# Side-chain changes in a nanobody against a sigma-70 region 4 protein

The target was an RNA polymerase sigma factor 70 region 4 type 2 domain-containing protein from Mycobacteriales.

Target sequence: MSDDSAAQRERALRALPLPYSLALRLRDAGVTPDAICEYLDIDVSALAGLYRIAEAKLAAAQERPVKPSDQDAEL

Starting nanobody, numbered sequentially: QVQLQESGGGLVQPGGSLRLSCAASGFISSNDLMSWVRQAPGEGREWVSSIALRNGKTYYADSVKGRFTIARDNVKNTLYLLMDSLKSDDTAVYYCARISRSPDEFTSWGQGTQVTVSS

All structures were modeled, and all binding outcomes were predicted from them rather than measured.

## I99L

The first mutant replaced Ile99 in the binder's CDR3, which rested against target Leu26 and Ala29. Predicted affinity decreased sharply, and no reliable pose emerged. Since leucine is equally large and hydrophobic, isoleucine's branching probably mattered.

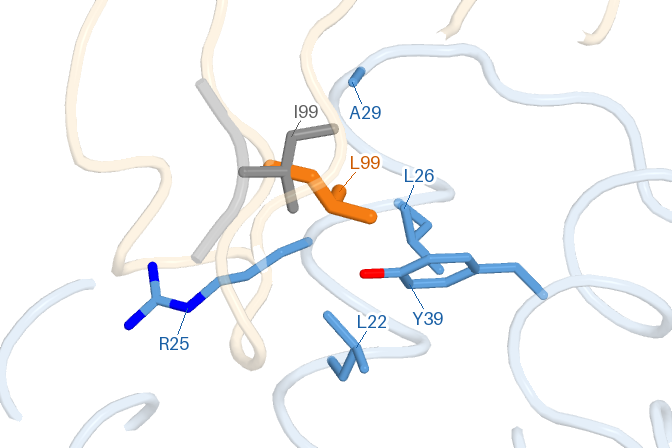
I99L overlaid on the earlier pose, with the old side chain gray, the new one orange and target residues, including Leu26 and Ala29, blue. The close-ups each come from a single predicted structure, whose polar contacts are dashed; the description keeps to bonds found in a majority of the models.

## Y59P

Tyr59 in CDR2 lay against target Ala35 and Glu38. With proline there, the binder ranked lower and could not be placed with confidence. Proline lacks both the long side chain and a backbone NH, so packing or local structure may have suffered.

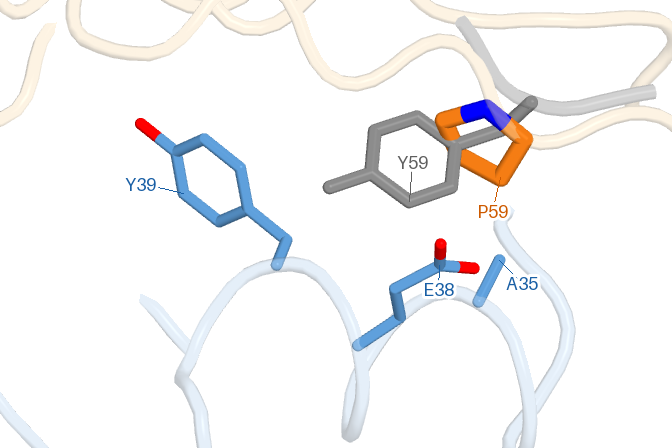
Y59P beside target Ala35, Glu38 and Tyr39.

## F106D

Phe106 in CDR3 contacted target Glu10 and Arg14, and its backbone hydrogen-bonded to Glu10. The aspartate mutant was predicted to bind far better and became the current lead.

Asp106 formed a salt bridge with target Arg25, although it sat near the like charge of Glu10. Binder Asn31 and Glu105 lost backbone hydrogen bonds, and Tyr59 lost contact with target Ala35. Removing a bulky ring, perhaps helped by the new ion pair, apparently outweighed these costs.

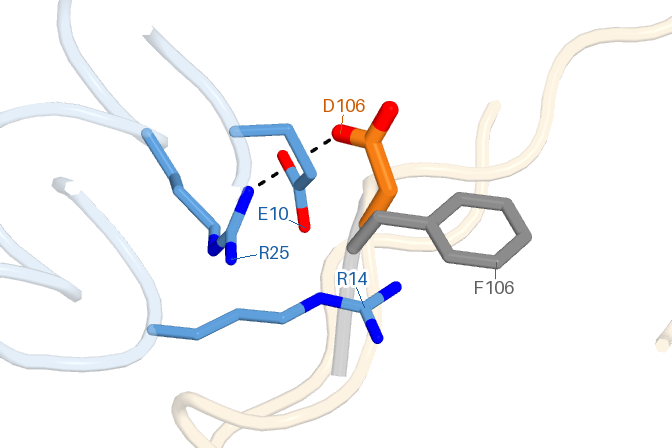
F106D among target Glu10, Arg14 and Arg25.

## L33K and I99M

This mutant changed Leu33 in CDR1, which touched target Tyr39, and Ile99, which touched target Leu26. It was far inferior to the current lead by the score and had no dependable pose. A charge at one hydrophobic contact or a more flexible chain at the other could have been responsible.

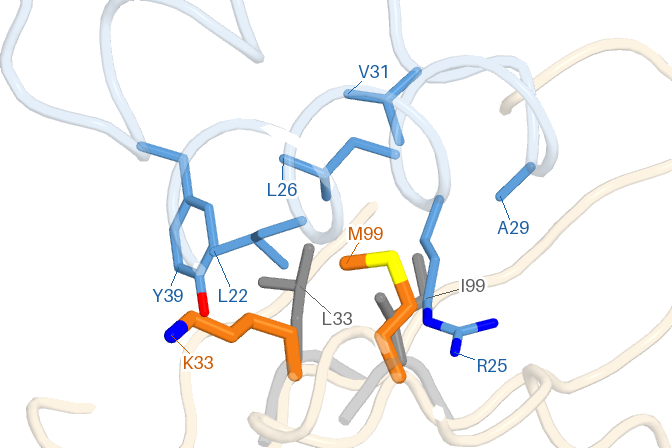
L33K and I99M overlaid on the earlier pose, near target Leu26 and Tyr39.

## L33F

Leu33, the neighbor of target Tyr39, was next changed alone to phenylalanine. Predicted binding was much weaker, and the binder's placement was uncertain. Hydrophobicity alone seemed insufficient, possibly because the ring did not fit leucine's space.

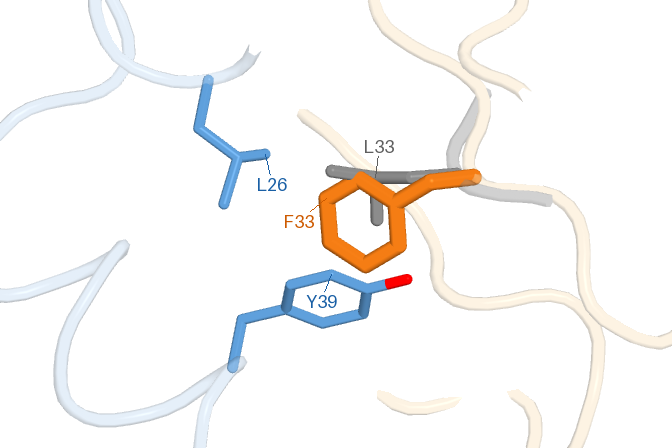
L33F overlaid on the earlier pose, with target Leu26 and Tyr39.

## S100P and E105V

In CDR3, Ser100 only grazed target Leu22, while Glu105 made marginal contact with target Glu10, Arg14 and Arg25. With proline and valine in their places, predicted affinity increased, and both changes were carried forward.

Pro100 lay against target Arg25, which also gained hydrogen bonds to the backbones of binder Ser102 and Val105. Asp106 added a salt bridge to target Arg14, and binder Arg101 reached target Leu18, although Arg101 and binder Asp104 each lost a hydrogen bond. The pair may have shaped the loop around Arg25, but their contributions could not be separated.

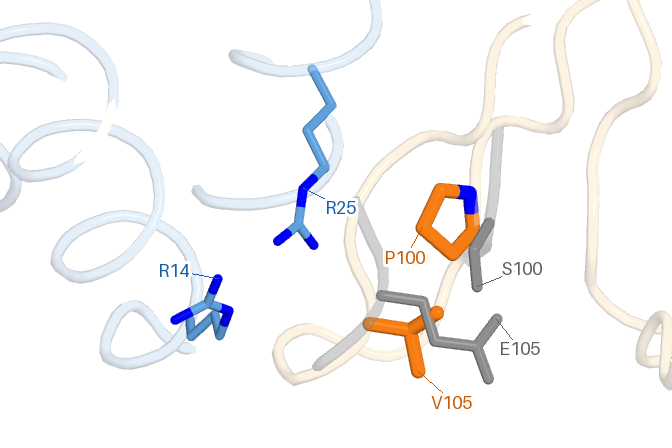
S100P and E105V with target Arg14 and Arg25.

## I99L and P100D

Leucine replaced Ile99, which now touched target Arg25, Leu26 and Ala29, and aspartate replaced Pro100, which touched Arg25. The mutant ranked far lower, without a trustworthy pose. I99L had been damaging alone, so the result said little about aspartate.

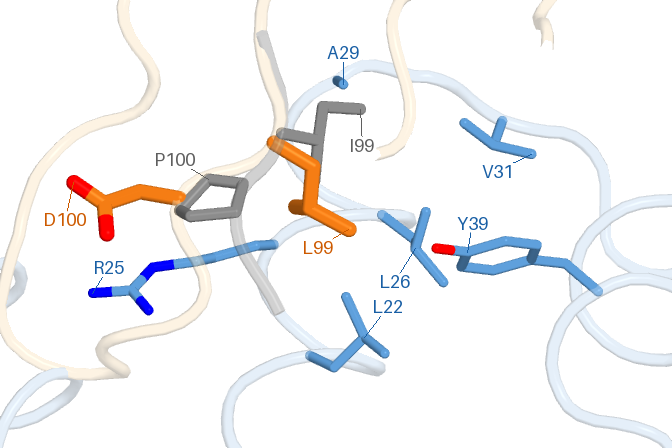
I99L and P100D overlaid on the earlier pose, near target Arg25, Leu26 and Ala29.

## P103Y and D106F

Pro103 in CDR3 contacted target Leu18 and made a backbone hydrogen bond to target Arg25, while Asp106 paired with target Arg14 and Arg25. Changed to tyrosine and phenylalanine, they gave a binder predicted to bind far worse. Its contacts were uncertain, but the loss agreed with the earlier disadvantage of Phe106. Tyrosine may have added to it.

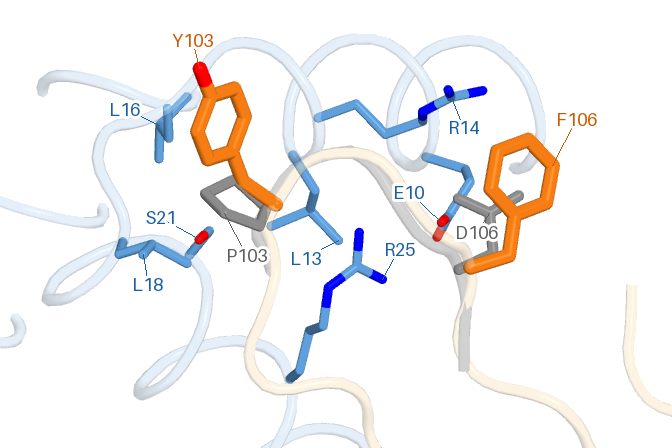
P103Y and D106F near target Glu10, Arg14, Leu18 and Arg25.

## D32V and L33V

Valines replaced two CDR1 residues: Asp32, which brushed target Tyr39, and Leu33, which leaned on it. Predicted affinity decreased greatly, and modeling gave no convincing pose. The shorter Val33 may have failed to reach the ring, though losing Asp32 could also have disturbed the loop.

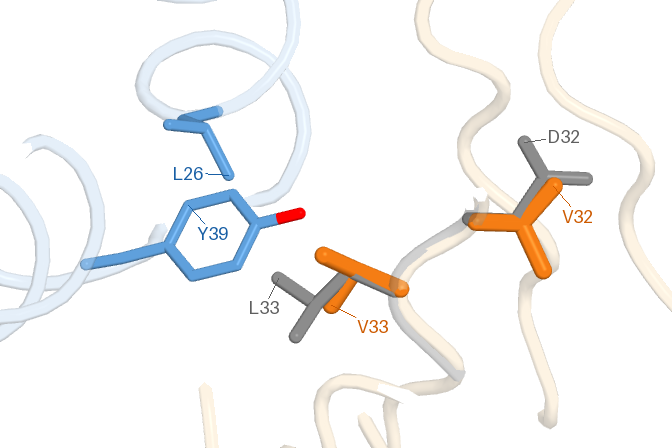
D32V and L33V overlaid on the earlier pose, with target Leu26 and Tyr39.

## N31D

Asn31 in CDR1, in only faint contact with target Tyr39, became aspartate. Predicted binding was essentially unchanged, and the current lead stayed. Asp31 remained peripheral, which probably explained why the charge was tolerated, even though binder Ile99 lost contact with target Ala29.

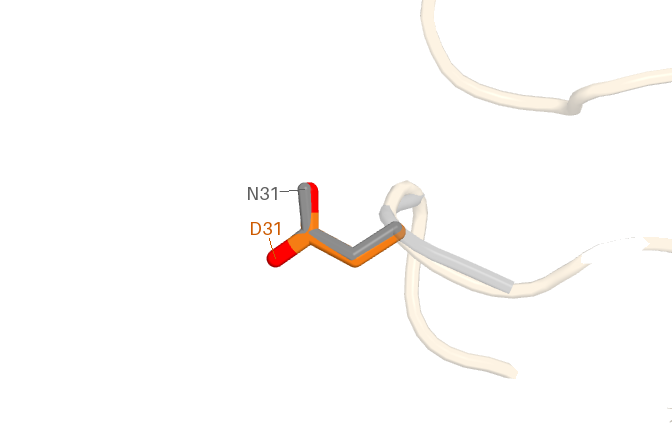
N31D, with no target residue close enough to be drawn.

## D106G

Glycine removed the side chain of Asp106, which bridged to target Arg14 and Arg25 but lay close to target Glu10. This mutant was superior by the score and became the current lead.

Both salt bridges disappeared, as did the hydrogen bond from binder Ser102 to Arg25. In exchange, the Gly106 backbone bonded to Glu10, and Pro103 gained contact with Arg14. The ion pairs were thus dispensable, and the position seemed to favor a small residue that did not repel Glu10.

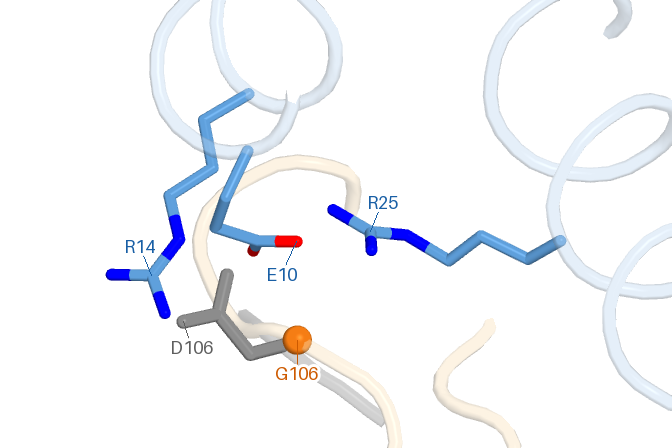
D106G among target Glu10, Arg14 and Arg25.

## R101F and G106H

Arg101 in CDR3 lay along target Leu18 and Leu22, and Gly106 bonded to target Glu10. Introducing phenylalanine and histidine made predicted binding much weaker.

Phe101 kept both leucine contacts. His106 touched Glu10 and traded the backbone bond for a hydrogen bond to target Arg14. These contacts did not readily explain so large a loss, which might have reflected bulk at 106 or the missing charge at 101.

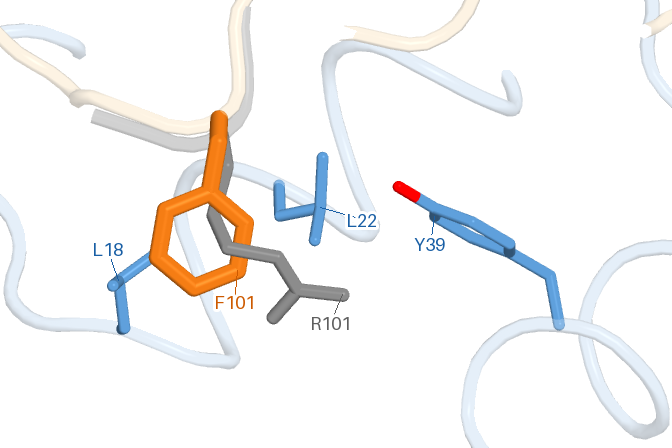
R101F beside target Leu18, Leu22 and Tyr39.

## P100S and R101L

Pro100, against target Arg25, reverted to serine, and Arg101, against target Leu18 and Leu22, became leucine. The mutant ranked far below the current lead.

Ser100 no longer met Arg25, and Leu101 kept only Leu22. Among other losses, Val105 gave up its backbone bond to Arg25. A more flexible loop, a shorter side chain or both may have loosened the fit.

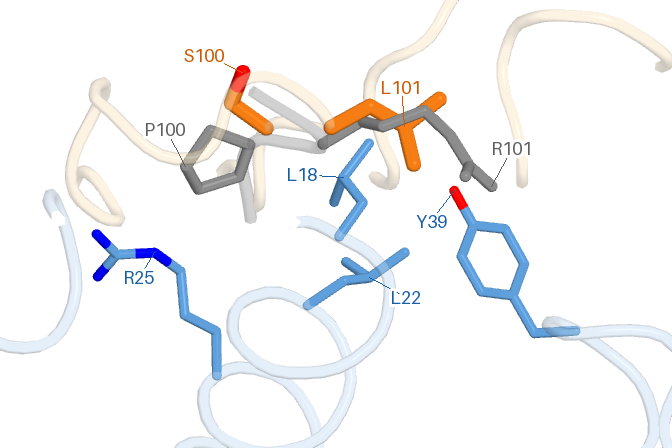
P100S and R101L with target Leu18, Leu22 and Arg25.

## Y59M

Methionine replaced Tyr59, which now contacted target Glu38 and Tyr39. Predicted affinity held about level, and the change was not kept. Met59 preserved both contacts and added target Ala35. Taken with the proline mutant, this suggested that a long side chain sufficed, aromatic or not.

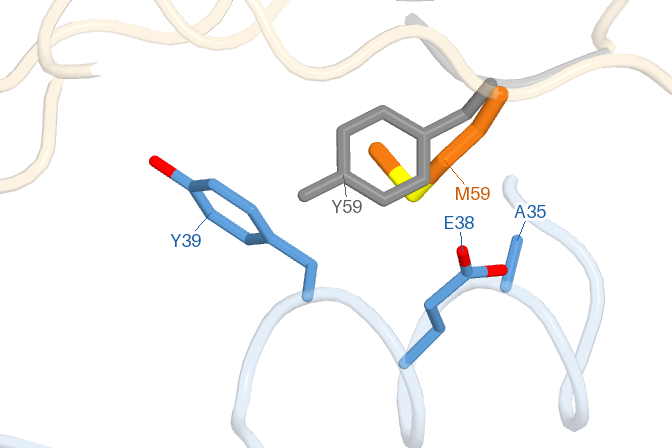
Y59M beside target Ala35, Glu38 and Tyr39.

## P103Y and V105E

Pro103 nestled among target Arg14, Leu18 and Ser21, and both it and Val105 made backbone bonds to target Arg25. With tyrosine at 103 and glutamate at 105, the binder was predicted to bind much worse.

Tyr103 touched only target Pro17 and Leu18, whereas Glu105 retained its backbone bond. Binder Arg101 shifted from Leu18 to target Tyr39, and Ile99 and Pro100 lost contacts. Tyrosine plausibly displaced the loop, but neither change was tested alone.

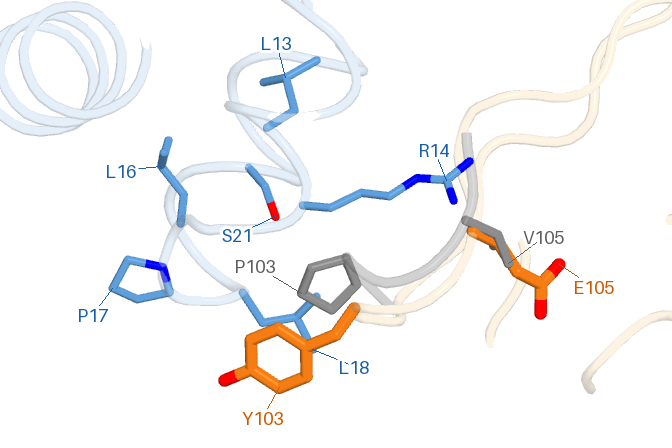
P103Y and V105E near target Arg14, Pro17, Leu18 and Ser21.

## T107N

Thr107 in CDR3, which scarcely reached target Arg25, was changed to asparagine. The mutant ranked about equal to the current lead and was not carried forward. Asn107 rested against Arg25 and hydrogen-bonded to its backbone, a gain perhaps offset by the cost of stripping water from the amide.

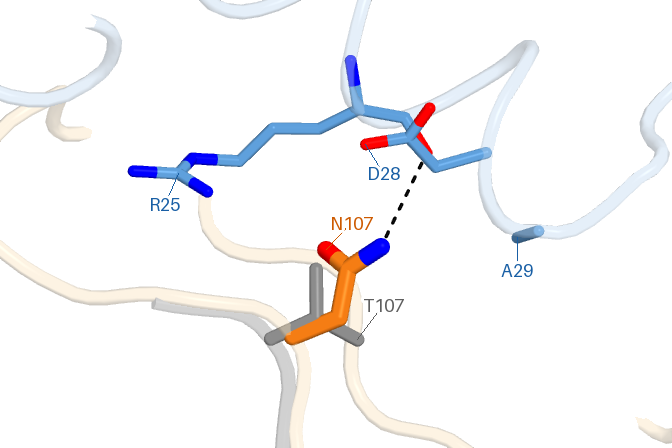
T107N with target Arg25, Asp28 and Ala29.

## R101H

Arg101, spanning target Leu18 and Leu22, was changed alone to histidine. Predicted affinity decreased. His101 kept only Leu18, and Pro103 lost contact with target Arg14. As the mutants carrying phenylalanine or leucine here also ranked lower, arginine's combination of reach, flexibility and charge probably mattered.

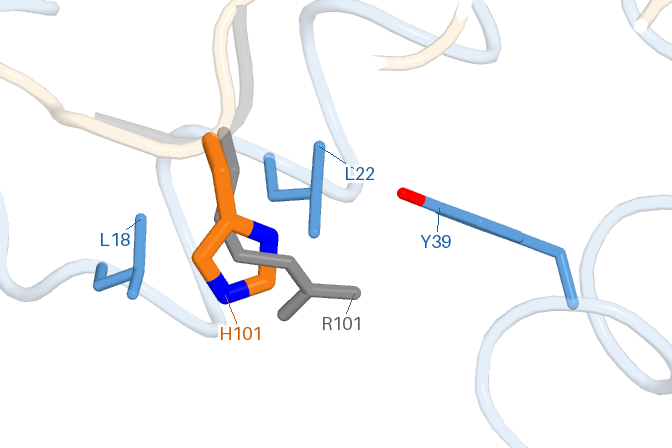
R101H beside target Leu18, Leu22 and Tyr39.

## G106S

Serine replaced Gly106, whose backbone bonded to target Glu10. The two designs were comparable by the score, so glycine stayed. Ser106 rested against Glu10 without that bond, which suggested that being small and neutral mattered more than the bond itself.

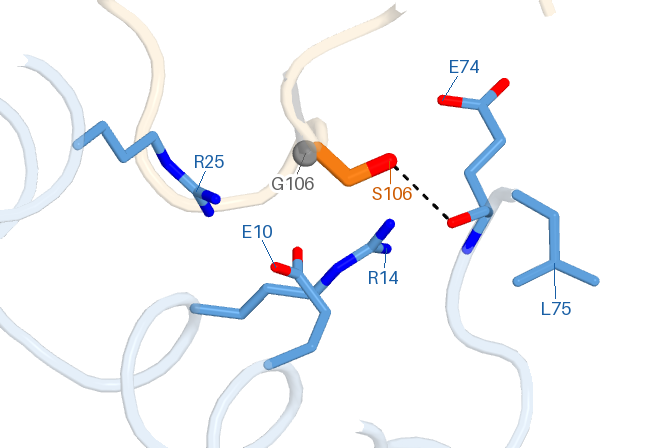
G106S near target Glu10, Arg14 and Arg25.

## The final design and the target's preferences

The best design overall carried S100P, E105V and F106G. It ranked far higher than the start, and its interface was predicted with confidence.

Final sequence: QVQLQESGGGLVQPGGSLRLSCAASGFISSNDLMSWVRQAPGEGREWVSSIALRNGKTYYADSVKGRFTIARDNVKNTLYLLMDSLKSDDTAVYYCARIPRSPDVGTSWGQGTQVTVSS

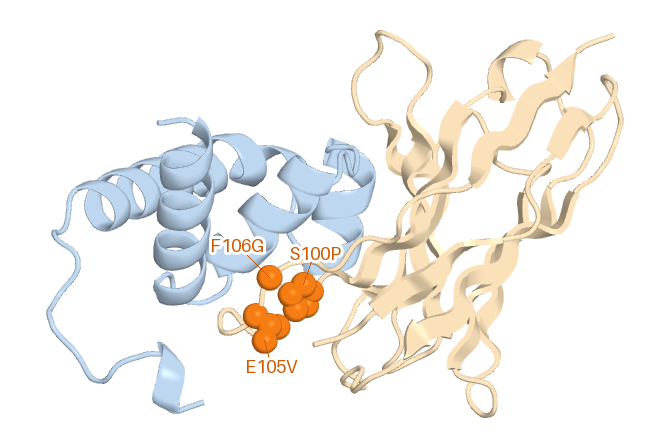
The final complex, with the target pale blue, the binder pale orange and side chains that differ from the start as orange spheres.

The predictions favored a CDR3 that combined close packing with backbone hydrogen bonds from binder residues 103 to 106 to target Glu10, Arg14 and Arg25. Branched Ile99 suited target Leu26 and Ala29, and long Arg101 suited target Leu18 and Leu22. Compact Pro103 fitted among target Arg14, Leu18 and Ser21. Pro100 and Val105 were favored as a pair, and position 106 did best with glycine or serine.

Outside CDR3, binder Leu33 and Ala52 met target Tyr39, binder Lys57 formed a salt bridge with target Glu38, and either tyrosine or methionine served at 59. Framework Trp47 and Trp109 covered the target stretch from Ala29 to Ala35, although they, like Ala52 and Lys57, were never varied.

The predictions argued against rings at 33, 101 and 106, leucine at 99 and proline at 59. Mutants that removed Pro100 or Pro103 also ranked far lower, though each carried a second change. Added polar contacts were an unreliable guide, since a new hydrogen bond at 107 brought no clear gain and glycine outranked a salt-bridging aspartate at 106.